Client: The target is an ABM domain-containing protein from Shewanella: MGQLWINAGLVTEAGLDTDEVRLALHTLAASTVKEAGCIKFEVLQHQDNPSRFTLWEHWVSSDALSAHFEAEHTLAYLARNLTKVTYIENLTMVTNEEK

The starting nanobody, numbered sequentially along its chain, is: QVQLQESGGGLVQAGGSLKLSCTASGLLDYILLEGWFRQIARKKREFVASIRKIGGSTNYLDSVKGRFIISRDDAKNTLYLQMNSLKPEDTAVYYCAASYSYGFVTDEEDYDYWGQGTQVTVSS

Folding the sequences together gives this model.
């Protein structure tokens, strides 16, 4: 299976403190980048709406991404119900060659 | 980037059984909750059952608990609904749904992807 390039949108759940969410996402990213299958996991906050975050992800395989969702640090973050996923985009690296 | 397709609907006599299937494809790794909804006439789709992809815990509408069993086959990316002891009031279009949510959500607005629906008709 080929590498995965993913762009994901998150929004802070209603009534929650965006600063708490920012810190939690920072902690998630710090743990996620240590995963063997993680090439890139970056969290960016939207300037025009600070309650929104964009994840830029690069994984060695679909199995690596599956392992990420089973990881203790990921499940701990998800269990806090801090954010809702608004979109997931599966991306392909632009190159000169198509074969 | 998730496609869901139901099958297994049909006509069955009251007291009978029917098993629905829902095959998922696309980028499934972010889907954490899968479920079944049903719709009668032009009403809002009613939650029936859900299952977490990780851990397999389940949630049921009270009126179907004990009669319906939700399950998954991870290898086939297929969600099932075994419907037993069917009653005429179970007649509906049944929809498969998938959510990015980790929590047990029961409103149709909290589900991100939907199948086309399959008709289940229970005759008296």
């Amino acid at each position: 299976m080929g590498q995965l390039w993913i762009n994901a949108g998150l929004v802070t759940e209603a009534g929650l403190d965006t600063d708490e969410v920012r810190l939690a996402l920072h902690t998630l990213a710090a743990s996620t980048v240590k995963e063997a299958g993680c090439i890139k996991f970056e969290v960016l906050q939207h300037q025009d709406n600070p309650s929104r975050f964009t994840l830029w992800e690069h994984w060695v395989s679909s199995d690596a991404l599956s392992a990420h969702f089973e990881a203790e640090h990921t499940l701990a973050y998800l269990a806090r119900n801090l954010t809702k996923v608004t979109y997931i985009e599966n991306l392909t690296m632009v190159t000169n060659e198509e074969k | 980037q998730v496609q869901l397709q139901e099958s297994g609907g049909g006509l069955v006599q009251a007291g009978g059984s029917l098993k629905l299937s829902c095959t998922a494809s696309g980028l499934l790794d972010y889907i954490l909750l899968e479920g079944w909804f049903r719709q009668i006439a032009r009403k809002k789709r009613e939650f029936v059952a859900s299952i977490r992809k990780i851990g397999g815990s389940t949630n049921y509408l009270d009126s179907v608990k004990g009669r319906f069993i939700i399950s998954r086959d991870d290898a086939k990316n297929t969600l099932y609904l075994q419907m037993n002891s069917l009653k005429p009031e179970d007649t509906a279009v049944y929809y498969c749904a998938a959510s990015y949510s980790y929590g047990f959500v029961t409103d149709e607005e909290d589900y991100d992807y939907w199948g086309q629906g399959t008709q289940v008709t229970v005759s008296s």

Consultant: The structures and binding outcomes here are all predictions, with no measurements behind them.

Client: The first round is Y102F. The binder's Tyr102, in CDR3, rests against the target's helical Leu75, Leu78 and Ala79. Would that be a gain or a loss for binding?

Consultant: A predicted gain, making this the reference for comparison. Phe102 touches the same three residues, and this nonpolar patch probably has little use for a hydroxyl.

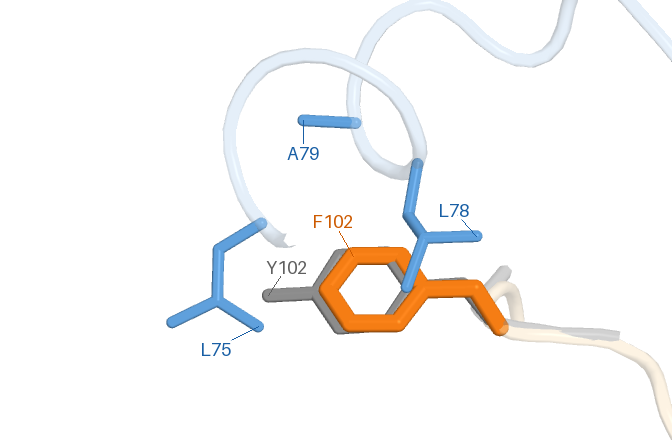
Y102F beside Leu75, Leu78 and Ala79, with the old side chain gray, the new one orange and target residues blue. The close-ups each come from a single predicted structure, whose polar contacts are dashed; the text counts only contacts that most of the models share.

Client: In CDR1, Tyr30 contacts the target's Ile6, Leu65, Phe69 and Ile88 and hydrogen-bonds to Glu57. Verdict on Y30K?

Consultant: Predicted to be highly detrimental. No reliable binding pose emerges, plausibly because a charged, flexible lysine cannot replace a ring among hydrophobic residues.

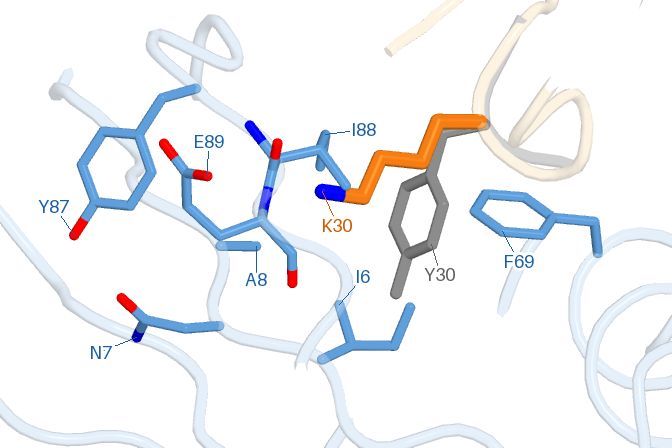
Y30K, overlaid on the reference pose, near target Ile6, Phe69 and Ile88.

Client: Tyr100 in CDR3 lies against the target's strand residues Val85 and Ile88. If Y100W were made, would binding suffer?

Consultant: No, it is predicted to improve, so Trp100 joins Phe102 in the reference. It keeps both contacts and adds Thr86 and Tyr87, suggesting that the broader ring usefully covers more of the strand.

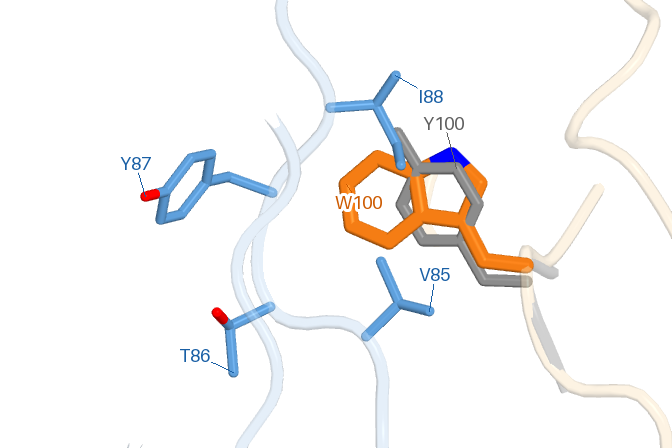
Y100W with target Val85, Thr86, Tyr87 and Ile88.

Client: Asp110 in CDR3 only grazes the target's Lys84. Is the D110E variant predicted to be the better binder?

Consultant: No, predicted comparable, so Asp110 stays. The longer glutamate forms a salt bridge with Lys84, but water may compete with that pairing enough to cancel the benefit.

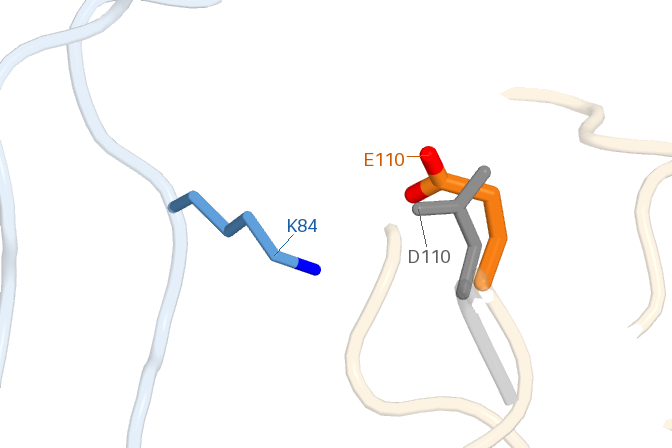
D110E with target Lys84.

Client: Leu32 in CDR1 leans on the target's Phe69. L32K: good idea or bad idea for binding?

Consultant: Bad idea; predicted binding drops sharply, and the complex has no dependable pose. A charge is probably unwelcome against that aromatic ring.

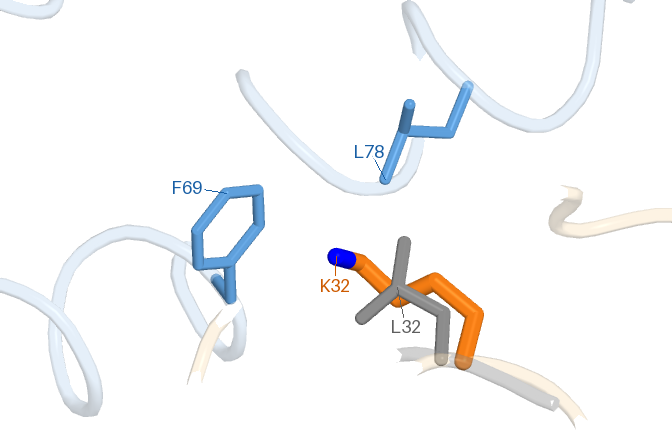
L32K near target Phe69 and Leu78.

Client: Leu27 in CDR1 touches the target's Ile6 and Asn90. Would L27Y be a gain or a loss?

Consultant: Neither, by prediction, and Leu27 stays. Tyrosine keeps Asn90 but gives up Ile6, which suggests some latitude at this position.

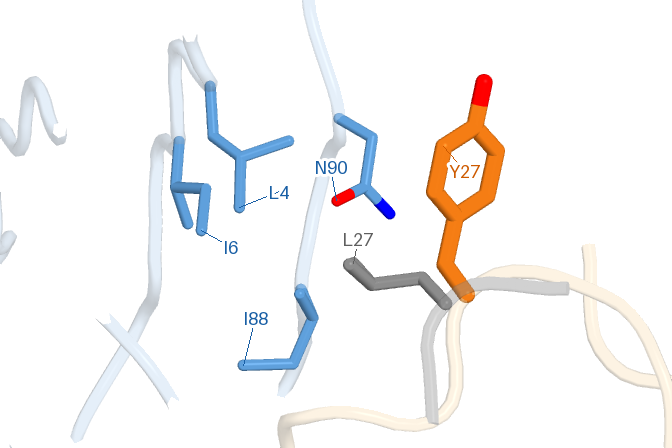
L27Y near target Leu4, Ile6, Ile88 and Asn90.

Client: Asp29 in CDR1 hydrogen-bonds to Ser62 and Ser66 on a target helix and touches Leu65. Verdict on D29F?

Consultant: Strongly detrimental in the prediction. Phe29 touches Ser62 and Leu65, and the binder's Ile54 in CDR2 picks up the target's Phe69, but both hydrogen bonds vanish. The ring may be too bulky to sit well against the helix.

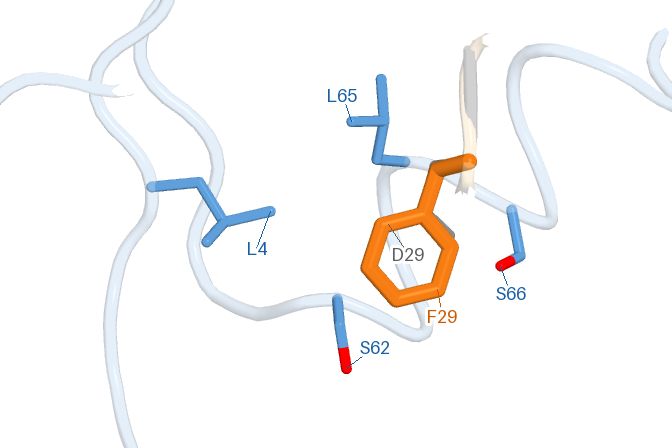
D29F with target Ser62, Leu65 and Ser66.

Client: If D29T were made instead, replacing that same serine-bonded aspartate, would binding suffer?

Consultant: Yes, it is predicted to suffer, though less than with phenylalanine. Thr29 retains only Leu65, and the binder's Leu27 loses the target's Ile6. Threonine seems to offer nothing in exchange for the hydrogen bonds.

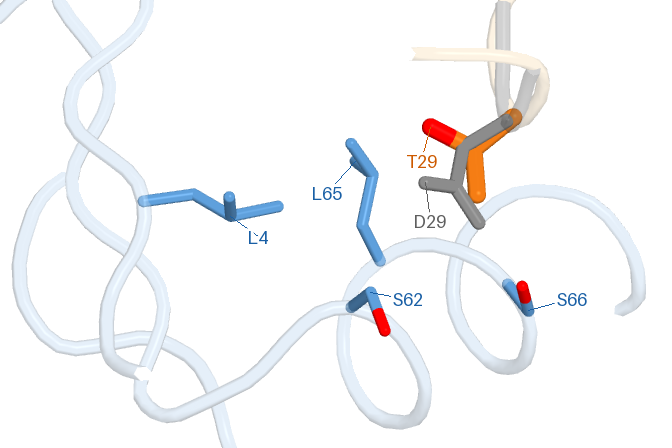
D29T with target Ser62, Leu65 and Ser66.

Client: Is D29P, again replacing the aspartate that meets the target's Ser62, Leu65 and Ser66, predicted to be the better binder?

Consultant: Yes, predicted better, and Pro29 enters the reference alongside Trp100 and Phe102. It nestles against Leu65 and Ser66 without either hydrogen bond, so those bonds are dispensable. Its compact ring may fit the helix while steadying the loop.

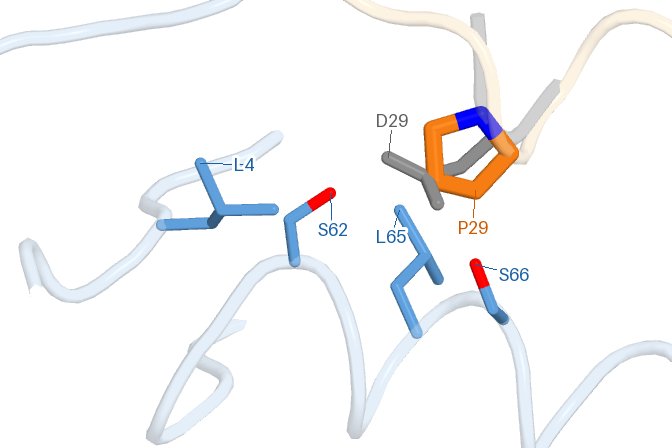
D29P with target Ser62, Leu65 and Ser66.

Client: Tyr30 still sits among the target's Ile6, Leu65, Phe69 and Ile88, hydrogen-bonded to Glu57. Y30R: good idea or bad idea?

Consultant: Bad idea, with a steep predicted drop. Arg30 makes a salt bridge to Glu57 and keeps Phe69 and Ile88, but loses Ile6 and Leu65; the binder's Leu27 also leaves Ile6. Pairing charges apparently cannot repay the lost hydrophobic packing.

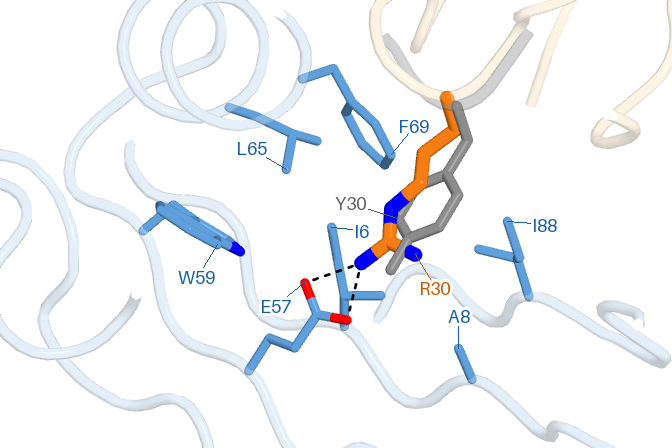
Y30R with target Ile6, Glu57, Leu65, Phe69 and Ile88.

Client: Phe102 covers the target's Leu75, Leu78 and Ala79. Would the reversal F102Y be a gain or a loss?

Consultant: Neither; predicted binding is about level, and Phe102 stays. Tyrosine makes the same contacts. These do not explain why phenylalanine comes out ahead in round one but ties here, so any preference may be small or depend on the other substitutions.

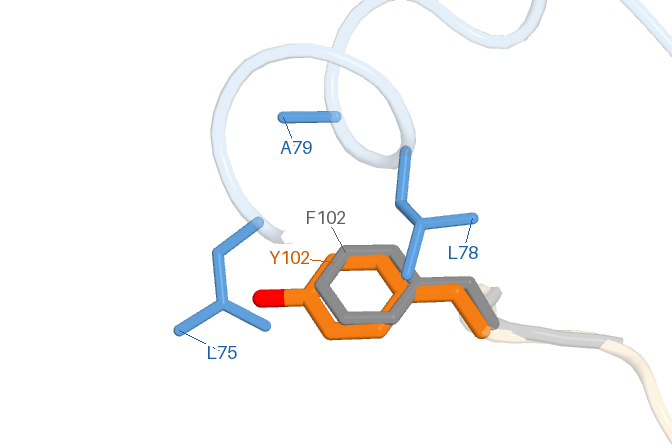
F102Y with target Leu75, Leu78 and Ala79.

Client: Verdict on F102I, replacing the ring that spans those three helix residues?

Consultant: Very detrimental, as modelled. Ile102 reaches only the target's Leu78, and a salt bridge that the binder's Asp110 makes with the target's Lys84 in the current reference disappears. Hydrophobicity alone seems insufficient without a ring's reach.

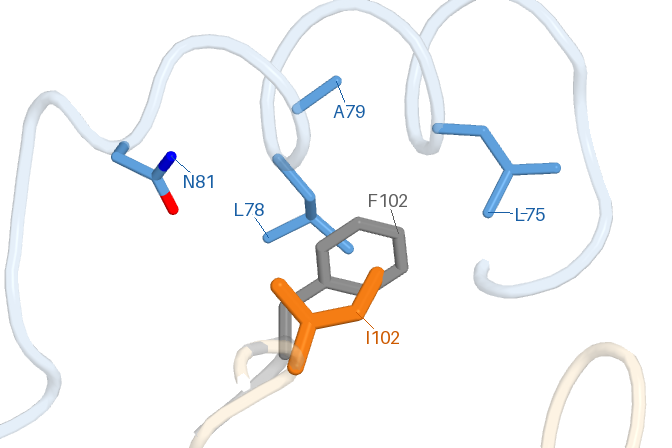
F102I near target Leu75, Leu78 and Ala79.

Client: If Y30I were made, replacing the tyrosine that touches four hydrophobic target residues and Glu57, would binding suffer?

Consultant: Yes, severely, according to the prediction. Ile30 retains just Ile88. Taken with lysine and arginine, this suggests the site needs tyrosine's size and shape, though no variant tests its hydroxyl alone.

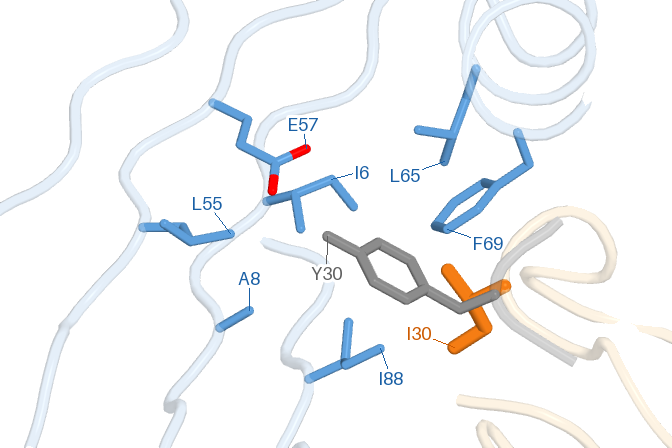
Y30I near target Ile6, Glu57, Leu65, Phe69 and Ile88.

Client: Leu27 now contacts the target's Leu4 and Ile6. Is the L27F variant predicted to be the better binder?

Consultant: No, predicted comparable, so leucine remains. Phe27 keeps both and adds Leu65, Ile88 and Asn90, while the binder's Pro29 loses the target's Ser66. That loss may offset the wider packing; extra contacts need not mean a better design.

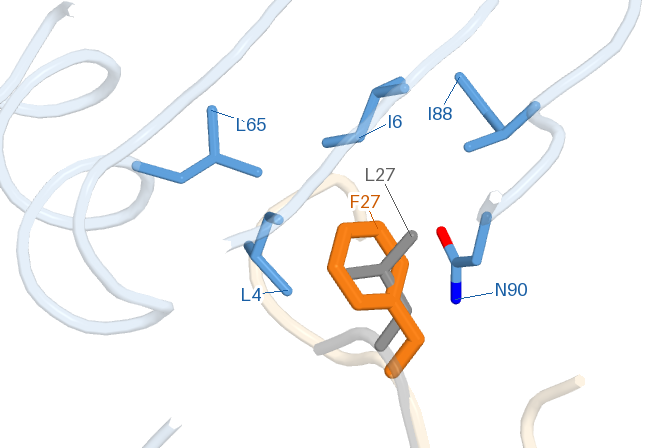
L27F with target Leu4, Ile6, Leu65, Ile88 and Asn90.

Client: Leu32 still rests on the target's Phe69. L32V: good idea or bad idea?

Consultant: Bad idea; predicted binding falls heavily, with no trustworthy pose. Valine is uncharged, so lysine's charge may be only part of the earlier problem. Leucine's length and shape probably matter, whether for reaching Phe69 or supporting the loop.

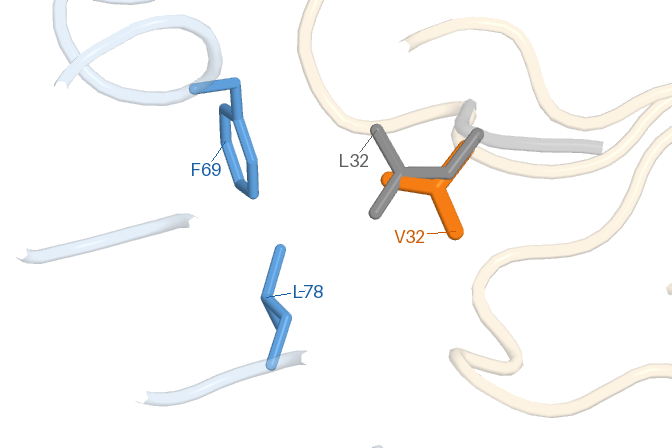
L32V near target Phe69 and Leu78.

Client: Trp100 lies along the target's strand from Val85 to Ile88. Would W100L be a gain or a loss?

Consultant: A large predicted loss. Leu100 keeps Val85 and Ile88 but drops Thr86 and Tyr87, and the binder's Phe102 loses the target's Leu75. A broad aromatic face likely both covers the strand and helps position CDR3.

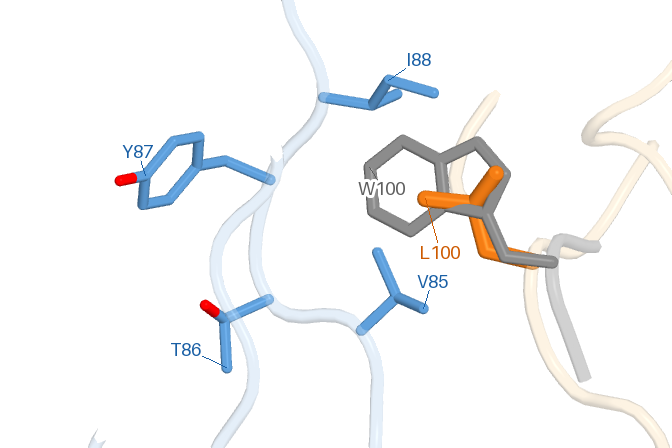
W100L with target Val85, Thr86, Tyr87 and Ile88.

Client: Pro29 sits against the target's Leu65 and Ser66. Verdict on P29W?

Consultant: Predicted to be sharply detrimental. Trp29 touches Leu4, Ser62 and Leu65 but leaves Ser66, and the binder's Leu27 loses the target's Ile6. As with phenylalanine, bulk here probably disturbs how CDR1 sits.

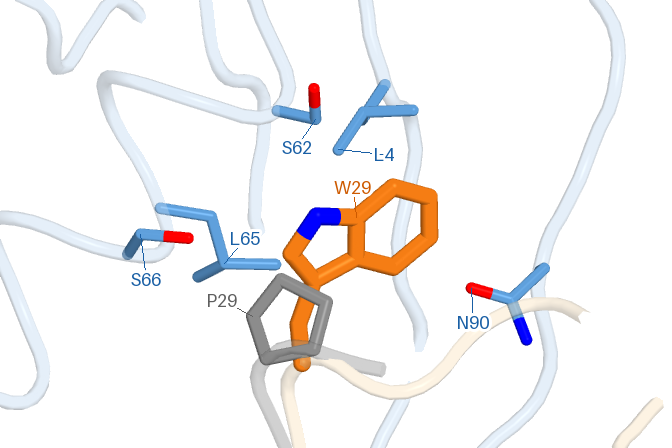
P29W with target Leu4, Ser62, Leu65 and Ser66.

Client: If F102P were made, removing the aromatic ring from the target's Leu75, Leu78 and Ala79, would binding suffer?

Consultant: Yes, it is predicted to suffer, so Phe102 stays. Pro102 touches only Leu78 and is probably too short to span the patch. Isoleucine keeps that same contact yet fares worse, a difference the packing at this position does not explain.

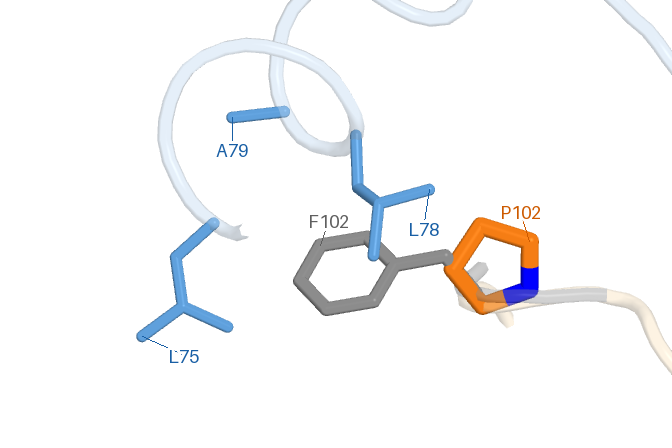
F102P near target Leu75, Leu78 and Ala79.

Client: Which design is best overall?

Consultant: The one carrying D29P/Y100W/Y102F, predicted to bind far better than the start, with a confidently modelled interface: QVQLQESGGGLVQAGGSLKLSCTASGLLPYILLEGWFRQIARKKREFVASIRKIGGSTNYLDSVKGRFIISRDDAKNTLYLQMNSLKPEDTAVYYCAASWSFGFVTDEEDYDYWGQGTQVTVSS

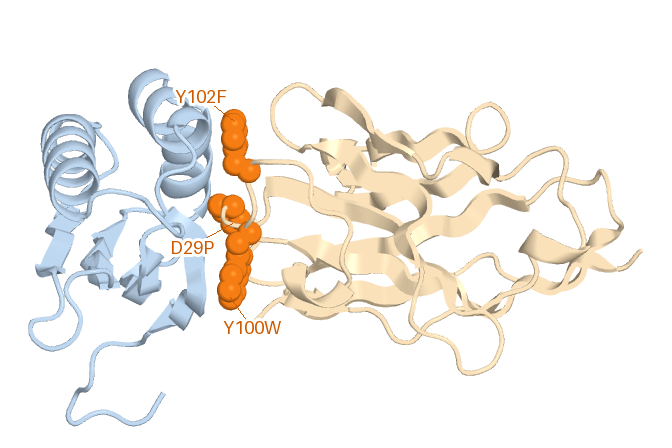
The final complex, with the target pale blue, the binder pale orange and side chains that differ from the start as orange spheres.

Client: What does this target want from a binder?

Consultant: The predictions favor well-fitted, largely hydrophobic side chains in CDR1 and CDR3. In CDR1, they favor Tyr30 among the target's Ile6, Leu65, Phe69 and Ile88, hydrogen-bonded to Glu57; Leu32 against Phe69; and a compact Pro29 against Leu65 and Ser66. In CDR3, they favor Trp100 along the target's Val85 to Ile88 strand, and an aromatic ring at 102 over Leu75, Leu78 and Ala79, with phenylalanine at least matching tyrosine.

Binder position 27 tolerates leucine, phenylalanine or tyrosine, and 110 takes either acidic residue near the target's Lys84. The predictions argue against positive charges or shorter side chains at 30 and 32, bulky aromatics or threonine at 29, and trading the rings at 100 and 102 for smaller aliphatic residues.